A tyrosine on one helix of an AraC family transcriptional regulator from Veillonellaceae presents an aromatic ring to any approaching binder, with backbone hydrogen-bonding groups close by. Here a script mutates a nanobody that sits over this tyrosine and the neighboring helices. All structures and binding effects come from modeling, and none has been tested in the lab.

Target sequence, possibly a single domain: MSHITRPEIRKTVTYIKEHLSCNLSLRTIADEVFLSESYLSKLFKQEMNMNLMQYINQCRVREGEKILASSHESVDAISRRLGYHRTSYFCKIFKQYTGETPHAYRKKYNL

Starting nanobody: EVQLVESGGGVVQPGGSLRLSCVASRIIDRIFVLAWYRQTPGNQRDWLATIMGSGSANYADSVKGRFTVSRDNAKNTVYLQMNSLRPEDTALYYCRDLNDGYWGQGTLVTVSS

Modelled complex:
Amino acid sequence: MSHITRPEIRKTVTYIKEHLSCNLSLRTIADEVFLSESYLSKLFKQEMNMNLMQYINQCRVREGEKILASSHESVDAISRRLGYHRTSYFCKIFKQYTGETPHAYRKKYNL
Amino acid sequence: EVQLVESGGGVVQPGGSLRLSCVASRIIDRIFVLAWYRQTPGNQRDWLATIMGSGSANYADSVKGRFTVSRDNAKNTVYLQMNSLRPEDTALYYCRDLNDGYWGQGTLVTVSS
Repeated sequence: MSHITRPEIRKTVTYIKEHLSCNLSLRTIADEVFLSESYLSKLFKQEMNMNLMQYINQCRVREGEKILASSHESVDAISRRLGYHRTSYFCKIFKQYTGETPHAYRKKYNL
Repeated sequence: EVQLVESGGGVVQPGGSLRLSCVASRIIDRIFVLAWYRQTPGNQRDWLATIMGSGSANYADSVKGRFTVSRDNAKNTVYLQMNSLRPEDTALYYCRDLNDGYWGQGTLVTVSS
């Protein structure tokens, strides 16, 4: 985080990581950091080379990995806790970011 | 703490090829989404490519068709294959973990005529 030079983007990343289970949207985050939605979107892409929603998904999947590796919580329960409406979508996004399904991932950690 | 280590830099003639590697330390469970950048003296770091865990990648227009990014998840390693190198590709090349924003230390590529 310390190498992110723009304070507004630092606040955005911190806010996302602290609110993963919440309904995160461009509007909600823009309001939190006192920027317009379009300016935040542009600034975030410039700084992170990734759009905001892609970043949110990345953070949620990383948290999902931690839960999968340390608990027996069902994939359905994990997806809901991470703010996903549909478990099938969570599994698709998880595989996109990690290269494997949640079930396959958990098996690698002997759970 | 996260450490990324780039390697594979060196001196090469124009038209040549190099493959760079970015290896994550044991502190990172695995490389999630990784990007490559380069920097010339007095300039900002330029984004080159991003790769996801699935292997999906996108590229800056300046390197499309010449550079290819790939990954080996078992080795927690991401590669940058650079072909048809030109003198303007001379730079310090960095990898960056886009989840937490960590940078590697860089590996120097020199393309000299």

Residues are numbered sequentially along each chain, not by an antibody scheme, which makes that tyrosine the target's Y97. Every mutation is in the nanobody, and each variant is compared with the baseline, the best design so far.

## Variant 1: R96F

In the binder's CDR3, R96 hydrogen-bonds to the backbone of target E47. Does R96F weaken predicted binding?

Result: Yes, it does. The model no longer places the binder with confidence. Phenylalanine cannot donate that bond, and probably suits an acidic neighbor poorly.

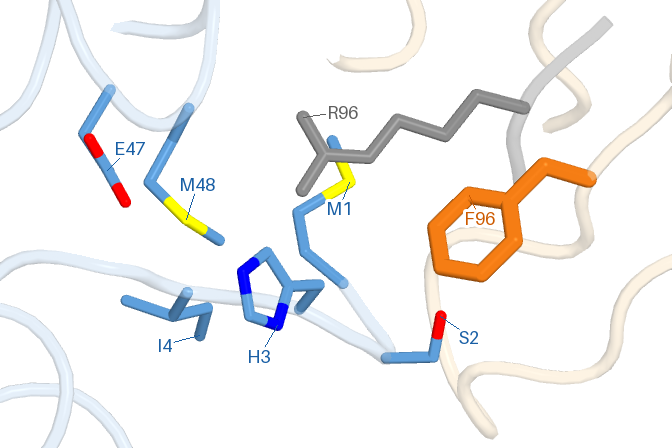
R96F near target H3, E47 and M48, with the old side chain gray, the new one orange and target residues blue. Throughout, dashed lines are the polar contacts of just the one model drawn; a bond that most other predictions lack is treated as absent in the text.

## Variant 2: F32L

F32 in CDR1 rests against target Q58, V61, R62, E65, Y97 and T98. Should F32L bind more or less avidly than the baseline?

Result: Less avidly, by prediction, with no reliable docking. In this design, the ring's broad contact may be needed to steady the complex.

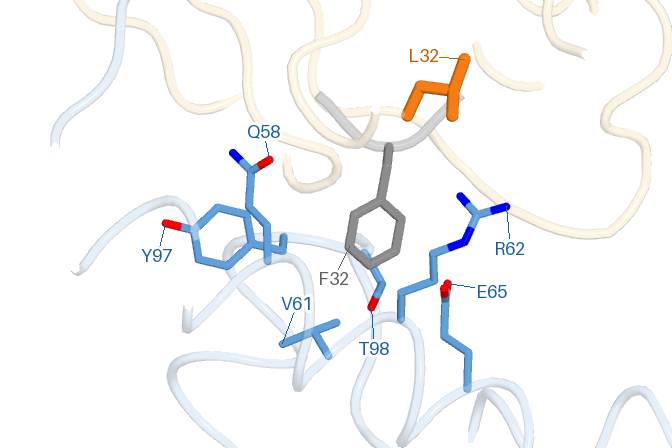
F32L among target Q58, V61, R62, E65, Y97 and T98.

## Variant 3: G101P

G101 in CDR3 only grazes target H3. Should G101P bind worse than the baseline?

Result: Yes, it is predicted to be worse, and its placement is uncertain. With so little contact to lose, the likely problem is loop shape: glycine allows backbone angles that other residues resist.

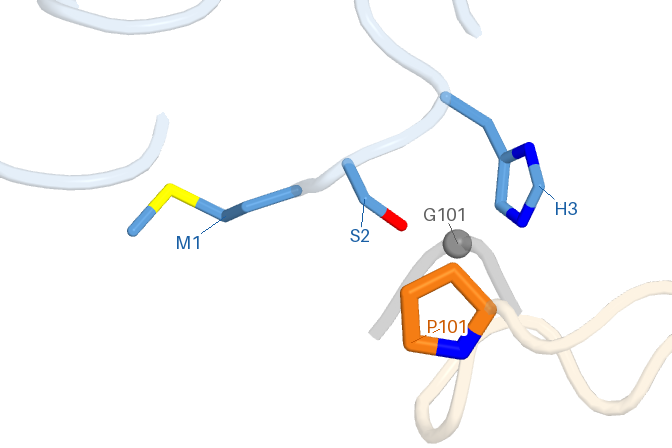
G101P beside target M1, S2 and H3.

## Variant 4: D29S/N99F

D29 in CDR1 has no lasting target contact. N99 in CDR3 lies against target Q58 and R62, hydrogen-bonds to Q58, and bonds through its backbone to K17 and Y55. Does D29S/N99F leave affinity intact?

Result: No, predicted affinity actually rises sharply, and both mutations enter the baseline. S29 stays uninvolved, while F99 packs against target K17, Q58, C59 and R62 and keeps the backbone bond to Y55. Binder R30 gains a backbone bond to target R62, though binder G53 and S54 lose bonds to target Y97 and Q96, respectively. The ring plausibly suits the cysteine and the nonpolar stems of lysine and arginine, but neither mutation is tested alone.

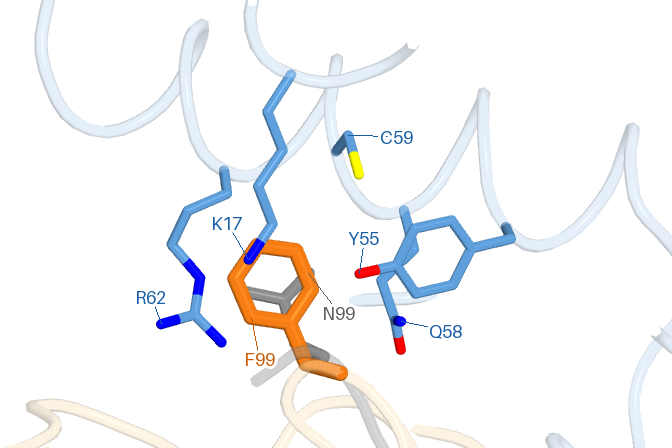
N99F against target K17, Y55, Q58, C59 and R62.

## Variant 5: G53N

G53 in CDR2 forms a backbone-to-backbone hydrogen bond with target Q96. What's the likely effect of G53N?

Result: Likely a large loss in binding. No dependable complex emerges, perhaps because such closely paired backbones leave no room for a side chain.

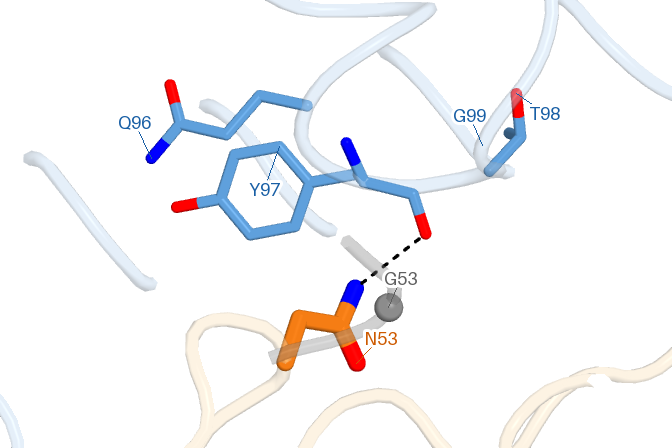
G53N near target Q96, Y97, T98 and G99.

## Variant 6: M52F

M52 in CDR2 leans on target Q96 and Y97. Does M52F hurt predicted binding?

Result: No, it helps greatly and joins the baseline. F52 touches the same residues, while backbone bonds return between binder G53 and target Y97, and between binder L98 and target Q58. A rigid ring probably seats against the tyrosine better than flexible methionine does.

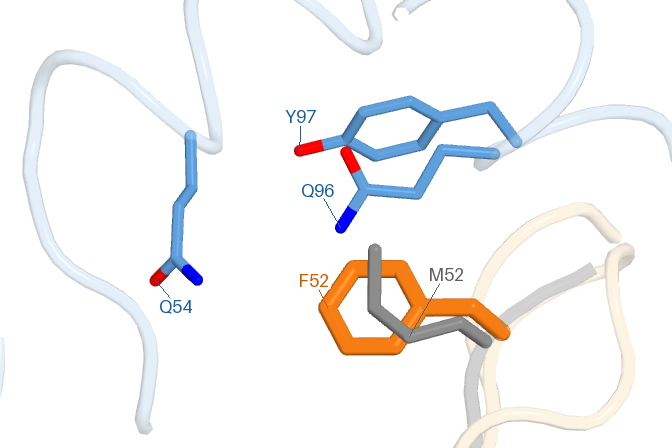
M52F beside target Q54, Q96 and Y97.

## Variant 7: F52L/G53D

In CDR2, F52 covers target Q96 and Y97, and G53 pairs with their backbones. Does F52L/G53D weaken predicted binding?

Result: Yes, severely, and the model cannot settle on a binding mode. Losing the ring may matter, although G53N suggests that replacing the glycine could be enough.

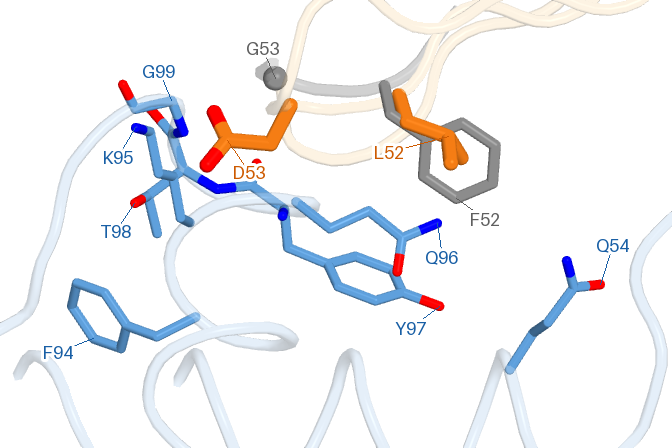
F52L/G53D laid onto the baseline's pose, near target Q54, K95, Q96 and Y97.

## Variant 8: R30K/F52Y

R30 in CDR1 forms salt bridges with target E65 and E100, packs against Y105, bonds through its backbone to R62 and sits near the like-charged K108. F52 contacts target Q96 and Y97. Should R30K/F52Y bind more or less avidly?

Result: Less avidly, in the model. K30 merely rests on target T98, while Y52 keeps Y97 and hydrogen-bonds to target Q54. Lysine's shorter reach could explain the missing salt bridges, but the two mutations' effects cannot be separated.

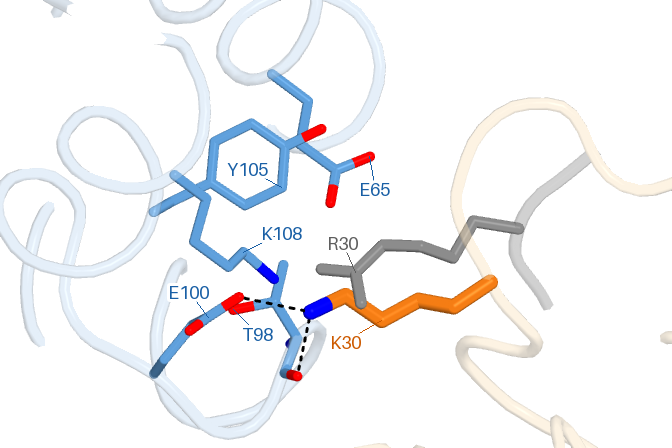
R30K near target E65, T98, E100, Y105 and K108.

## Variant 9: V33P/D100F

V33 in CDR1 nestles against target M50, Q58 and Y97, and D100 in CDR3 forms a salt bridge with target K17. Should V33P/D100F bind worse than the baseline?

Result: Yes, far worse by prediction, with no trustworthy placement. Proline may distort the backbone, and phenylalanine removes a charge pair. Either could be responsible.

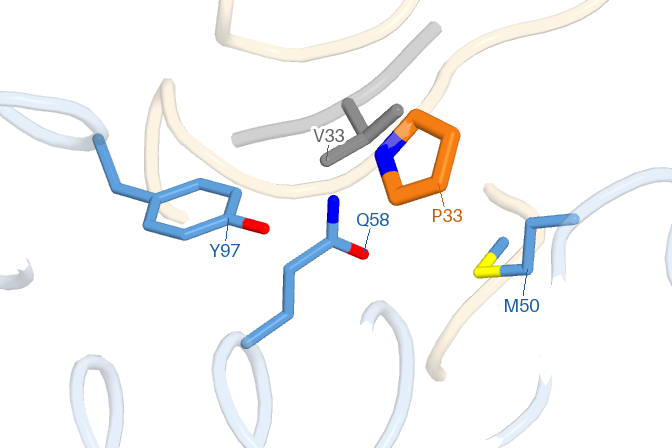
V33P beside target M50, Q58 and Y97.

## Variant 10: L98F

L98 in CDR3 touches target M50, and its backbone bonds to target Q58. Does L98F leave affinity intact?

Result: No, predicted affinity drops steeply, and the docking becomes unreliable. The space beside the methionine may fit leucine but not a wider ring.

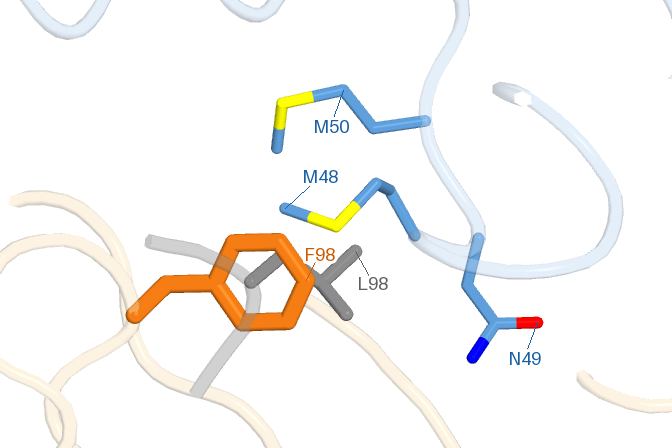
L98F near target M48, N49 and M50.

## Variant 11: Y102W

Y102 in CDR3 lies against target H3. What's the likely effect of Y102W?

Result: Likely no real change, so the baseline stays. W102 touches the same histidine, suggesting that either ring serves at this edge of the site.

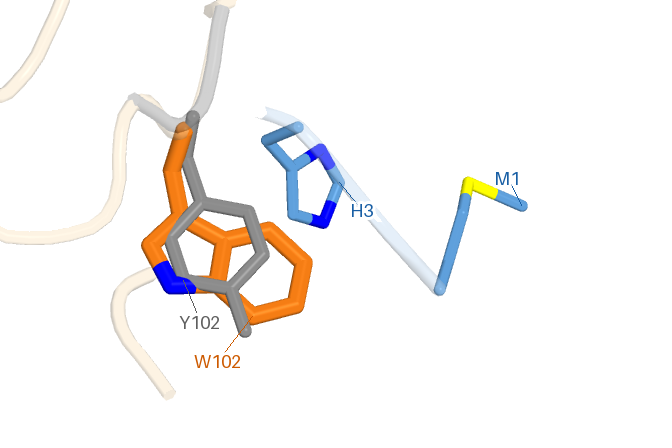
Y102W beside target M1 and H3.

## Variant 12: G53Y

G53 holds CDR2 against the backbone of target Q96 and Y97. Does G53Y hurt predicted binding?

Result: Yes, badly, leaving no convincing complex. Asparagine and tyrosine both fare poorly here, which points to a need for glycine's small size or backbone freedom.

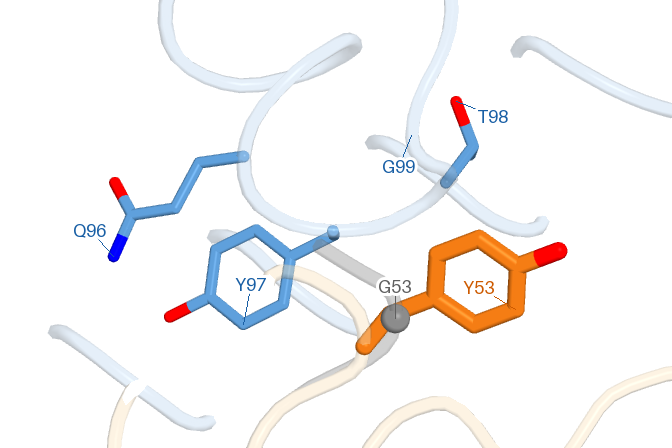
G53Y near target Q96, Y97, T98 and G99.

## Variant 13: G101S

G101 in CDR3 still just brushes target H3. Does G101S weaken predicted binding?

Result: Yes, by a lot. S101 skims target M1 through I4, and M48. Binder Y37 gains a bond to target N49, and binder W103 meets target H3. However, binder F32, T50 and F99 lose contacts with target Y97, N49 and Y55, respectively. Such scattered changes suggest that a reshaped CDR3 shifts the whole binder.

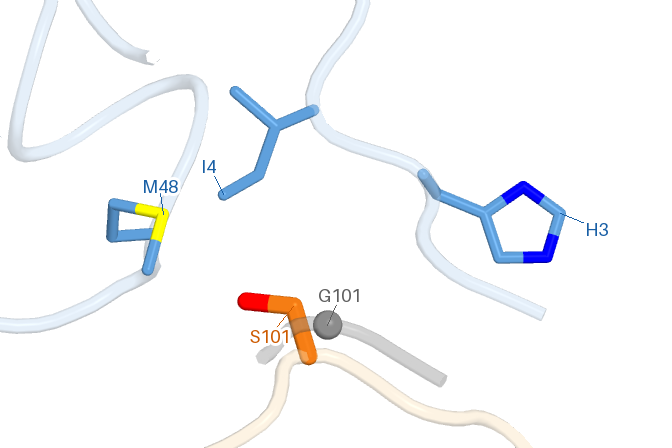
G101S near target H3, I4 and M48.

## Variant 14: G101N

Asparagine now replaces the same lightly touching glycine. Should G101N bind more or less avidly than the baseline?

Result: Much less avidly, by prediction. N101 grazes target S2, H3 and I4, and binder D100 gains a salt bridge to target R62. But binder R30 loses its backbone bond to R62, and binder F52 and F99 slip off target Q96 and K17, respectively. Asparagine often substitutes for glycine in turns, yet this loop seems to need glycine itself.

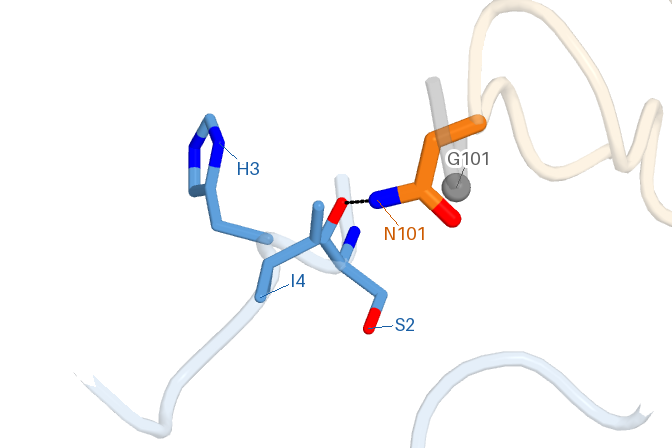
G101N near target S2, H3 and I4.

## Variant 15: F32L

F32 still spans target Q58, V61, R62, E65, Y97 and T98, but the baseline now carries S29, F52 and F99. Should F32L bind worse here?

Result: No, it is predicted to bind better and becomes the baseline. L32 keeps target Q58, V61, R62 and T98, and binder framework residue N73 gains a bond to the T98 backbone. Binder F52 and F99 give up packing on target Q96 and Y55, respectively.

This reverses variant 2, and the contacts alone don't explain why. Perhaps, with aromatic anchors elsewhere, a smaller side chain lets the binder settle more comfortably.

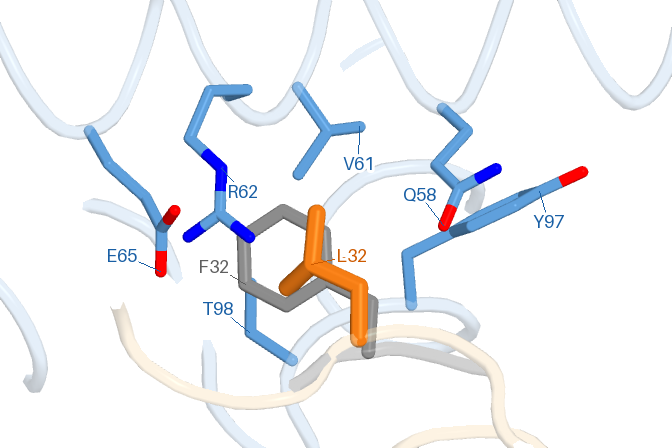
F32L in the updated baseline, among target Q58, V61, R62, E65, Y97 and T98.

## Variant 16: I28L/N58T

Neither I28 in CDR1 nor N58 in CDR2 touches the target consistently. Does I28L/N58T leave affinity intact?

Result: Yes, predicted affinity is intact, and the pair is not kept. Neither replacement engages the target, which probably explains the indifference.

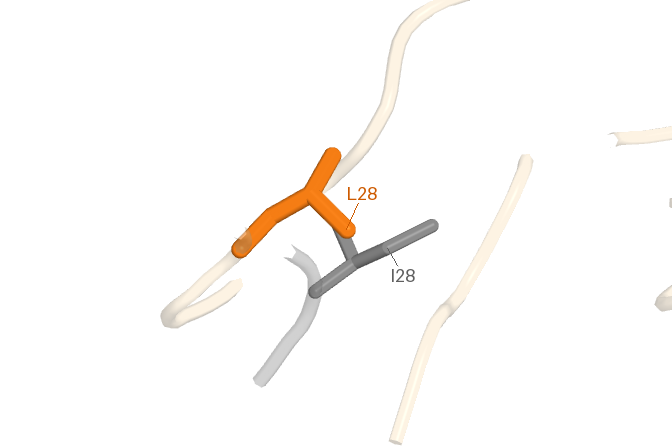
I28L, with no target residue close enough to draw.

## Variant 17: V33I

V33 in CDR1 fits against target M50, Q58 and Y97. What's the likely effect of V33I?

Result: Likely a loss in binding. I33 has the same partners, but binder N73 loses its bond to target T98. The extra carbon may push the binder outward from an already filled space.

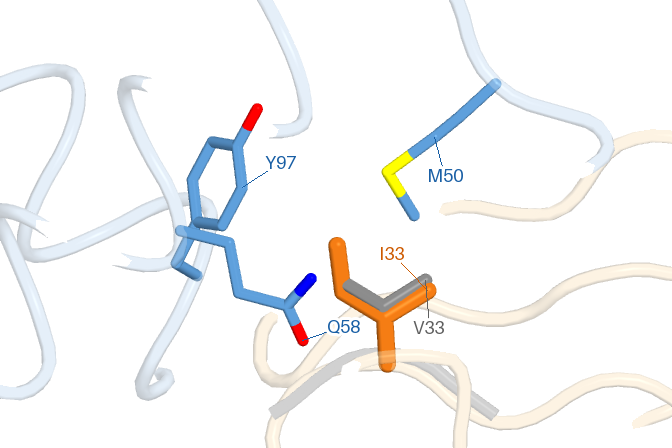
V33I against target M50, Q58 and Y97.

## Variant 18: N58T

N58 in CDR2, which has no stable target partner, now changes alone. Does N58T hurt predicted binding?

Result: No, it is essentially unchanged, and the baseline stands. T58 stays out of contact. Bonds appear from binder S29 to target R62 and from binder R96 to the backbone of target H3, without evident benefit.

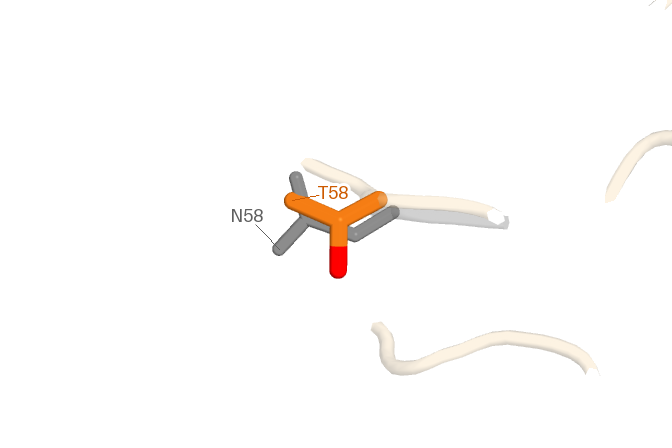
N58T, with no target residue within drawing range.

## Variant 19: S54Q

S54 in CDR2 rests on target Q96 and bonds to its backbone through both main chain and hydroxyl. Does S54Q weaken predicted binding?

Result: Yes, it does. Q54 packs against target K95 and Q96 and keeps the main-chain bond, while binder R96 gains a bond to the backbone of target H3. The side-chain bond to Q96 disappears, probably because glutamine is too long to replace serine's hydroxyl.

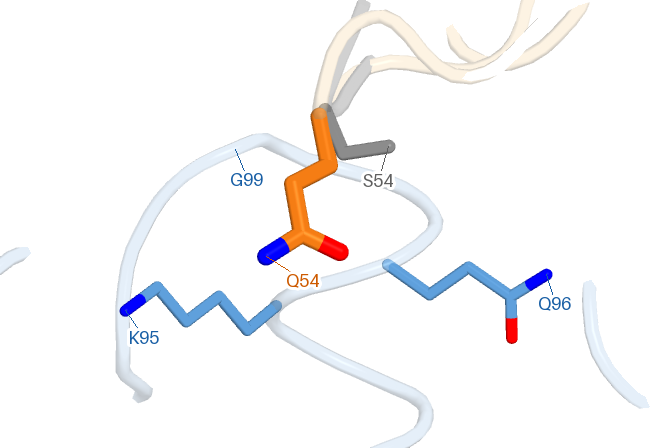
S54Q near target K95, Q96 and G99.

## What this target wants

The best design is variant 15, which carries D29S/F32L/M52F/N99F. It is predicted to bind far better than the start, with a confidently modeled interface.

Final nanobody: EVQLVESGGGVVQPGGSLRLSCVASRIISRILVLAWYRQTPGNQRDWLATIFGSGSANYADSVKGRFTVSRDNAKNTVYLQMNSLRPEDTALYYCRDLFDGYWGQGTLVTVSS

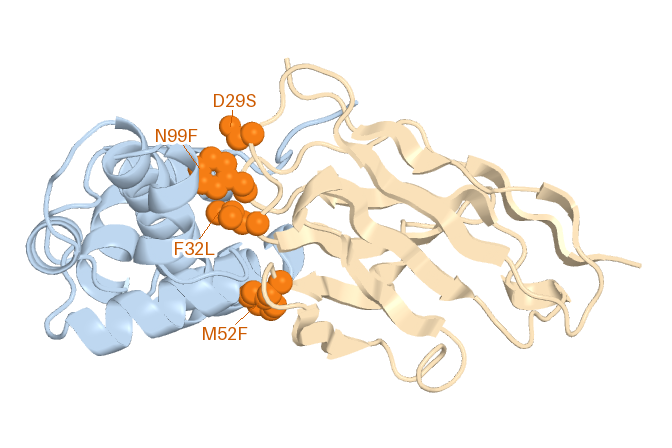
The final complex, with the target pale blue, the binder pale orange and the changed side chains as orange spheres.

The predictions favor a ring at binder position 52 against target Y97, and the best design has another at 99, across target K17, Q58, C59 and R62. Nearby, they favor modest aliphatic side chains: binder V33 and L98 against target M50, and L32 against target V61 and T98, though leucine at 32 helps only in the later design.

Polar contacts surround this core. The favored design pairs binder R30 with target E100, binder R96 with target E47 and binder D100 with target K17, although only R96 is tested alone. In CDR2, the predictions favor G53 and a short, hydrogen-bonding S54 along the backbone of target Q96 and Y97.

They argue against replacing binder G53 or G101, enlarging V33, L98 or S54, or trading R96 for a nonpolar ring. Binder positions 28, 58 and 102 appear to tolerate the conservative changes tried, but gain nothing from them.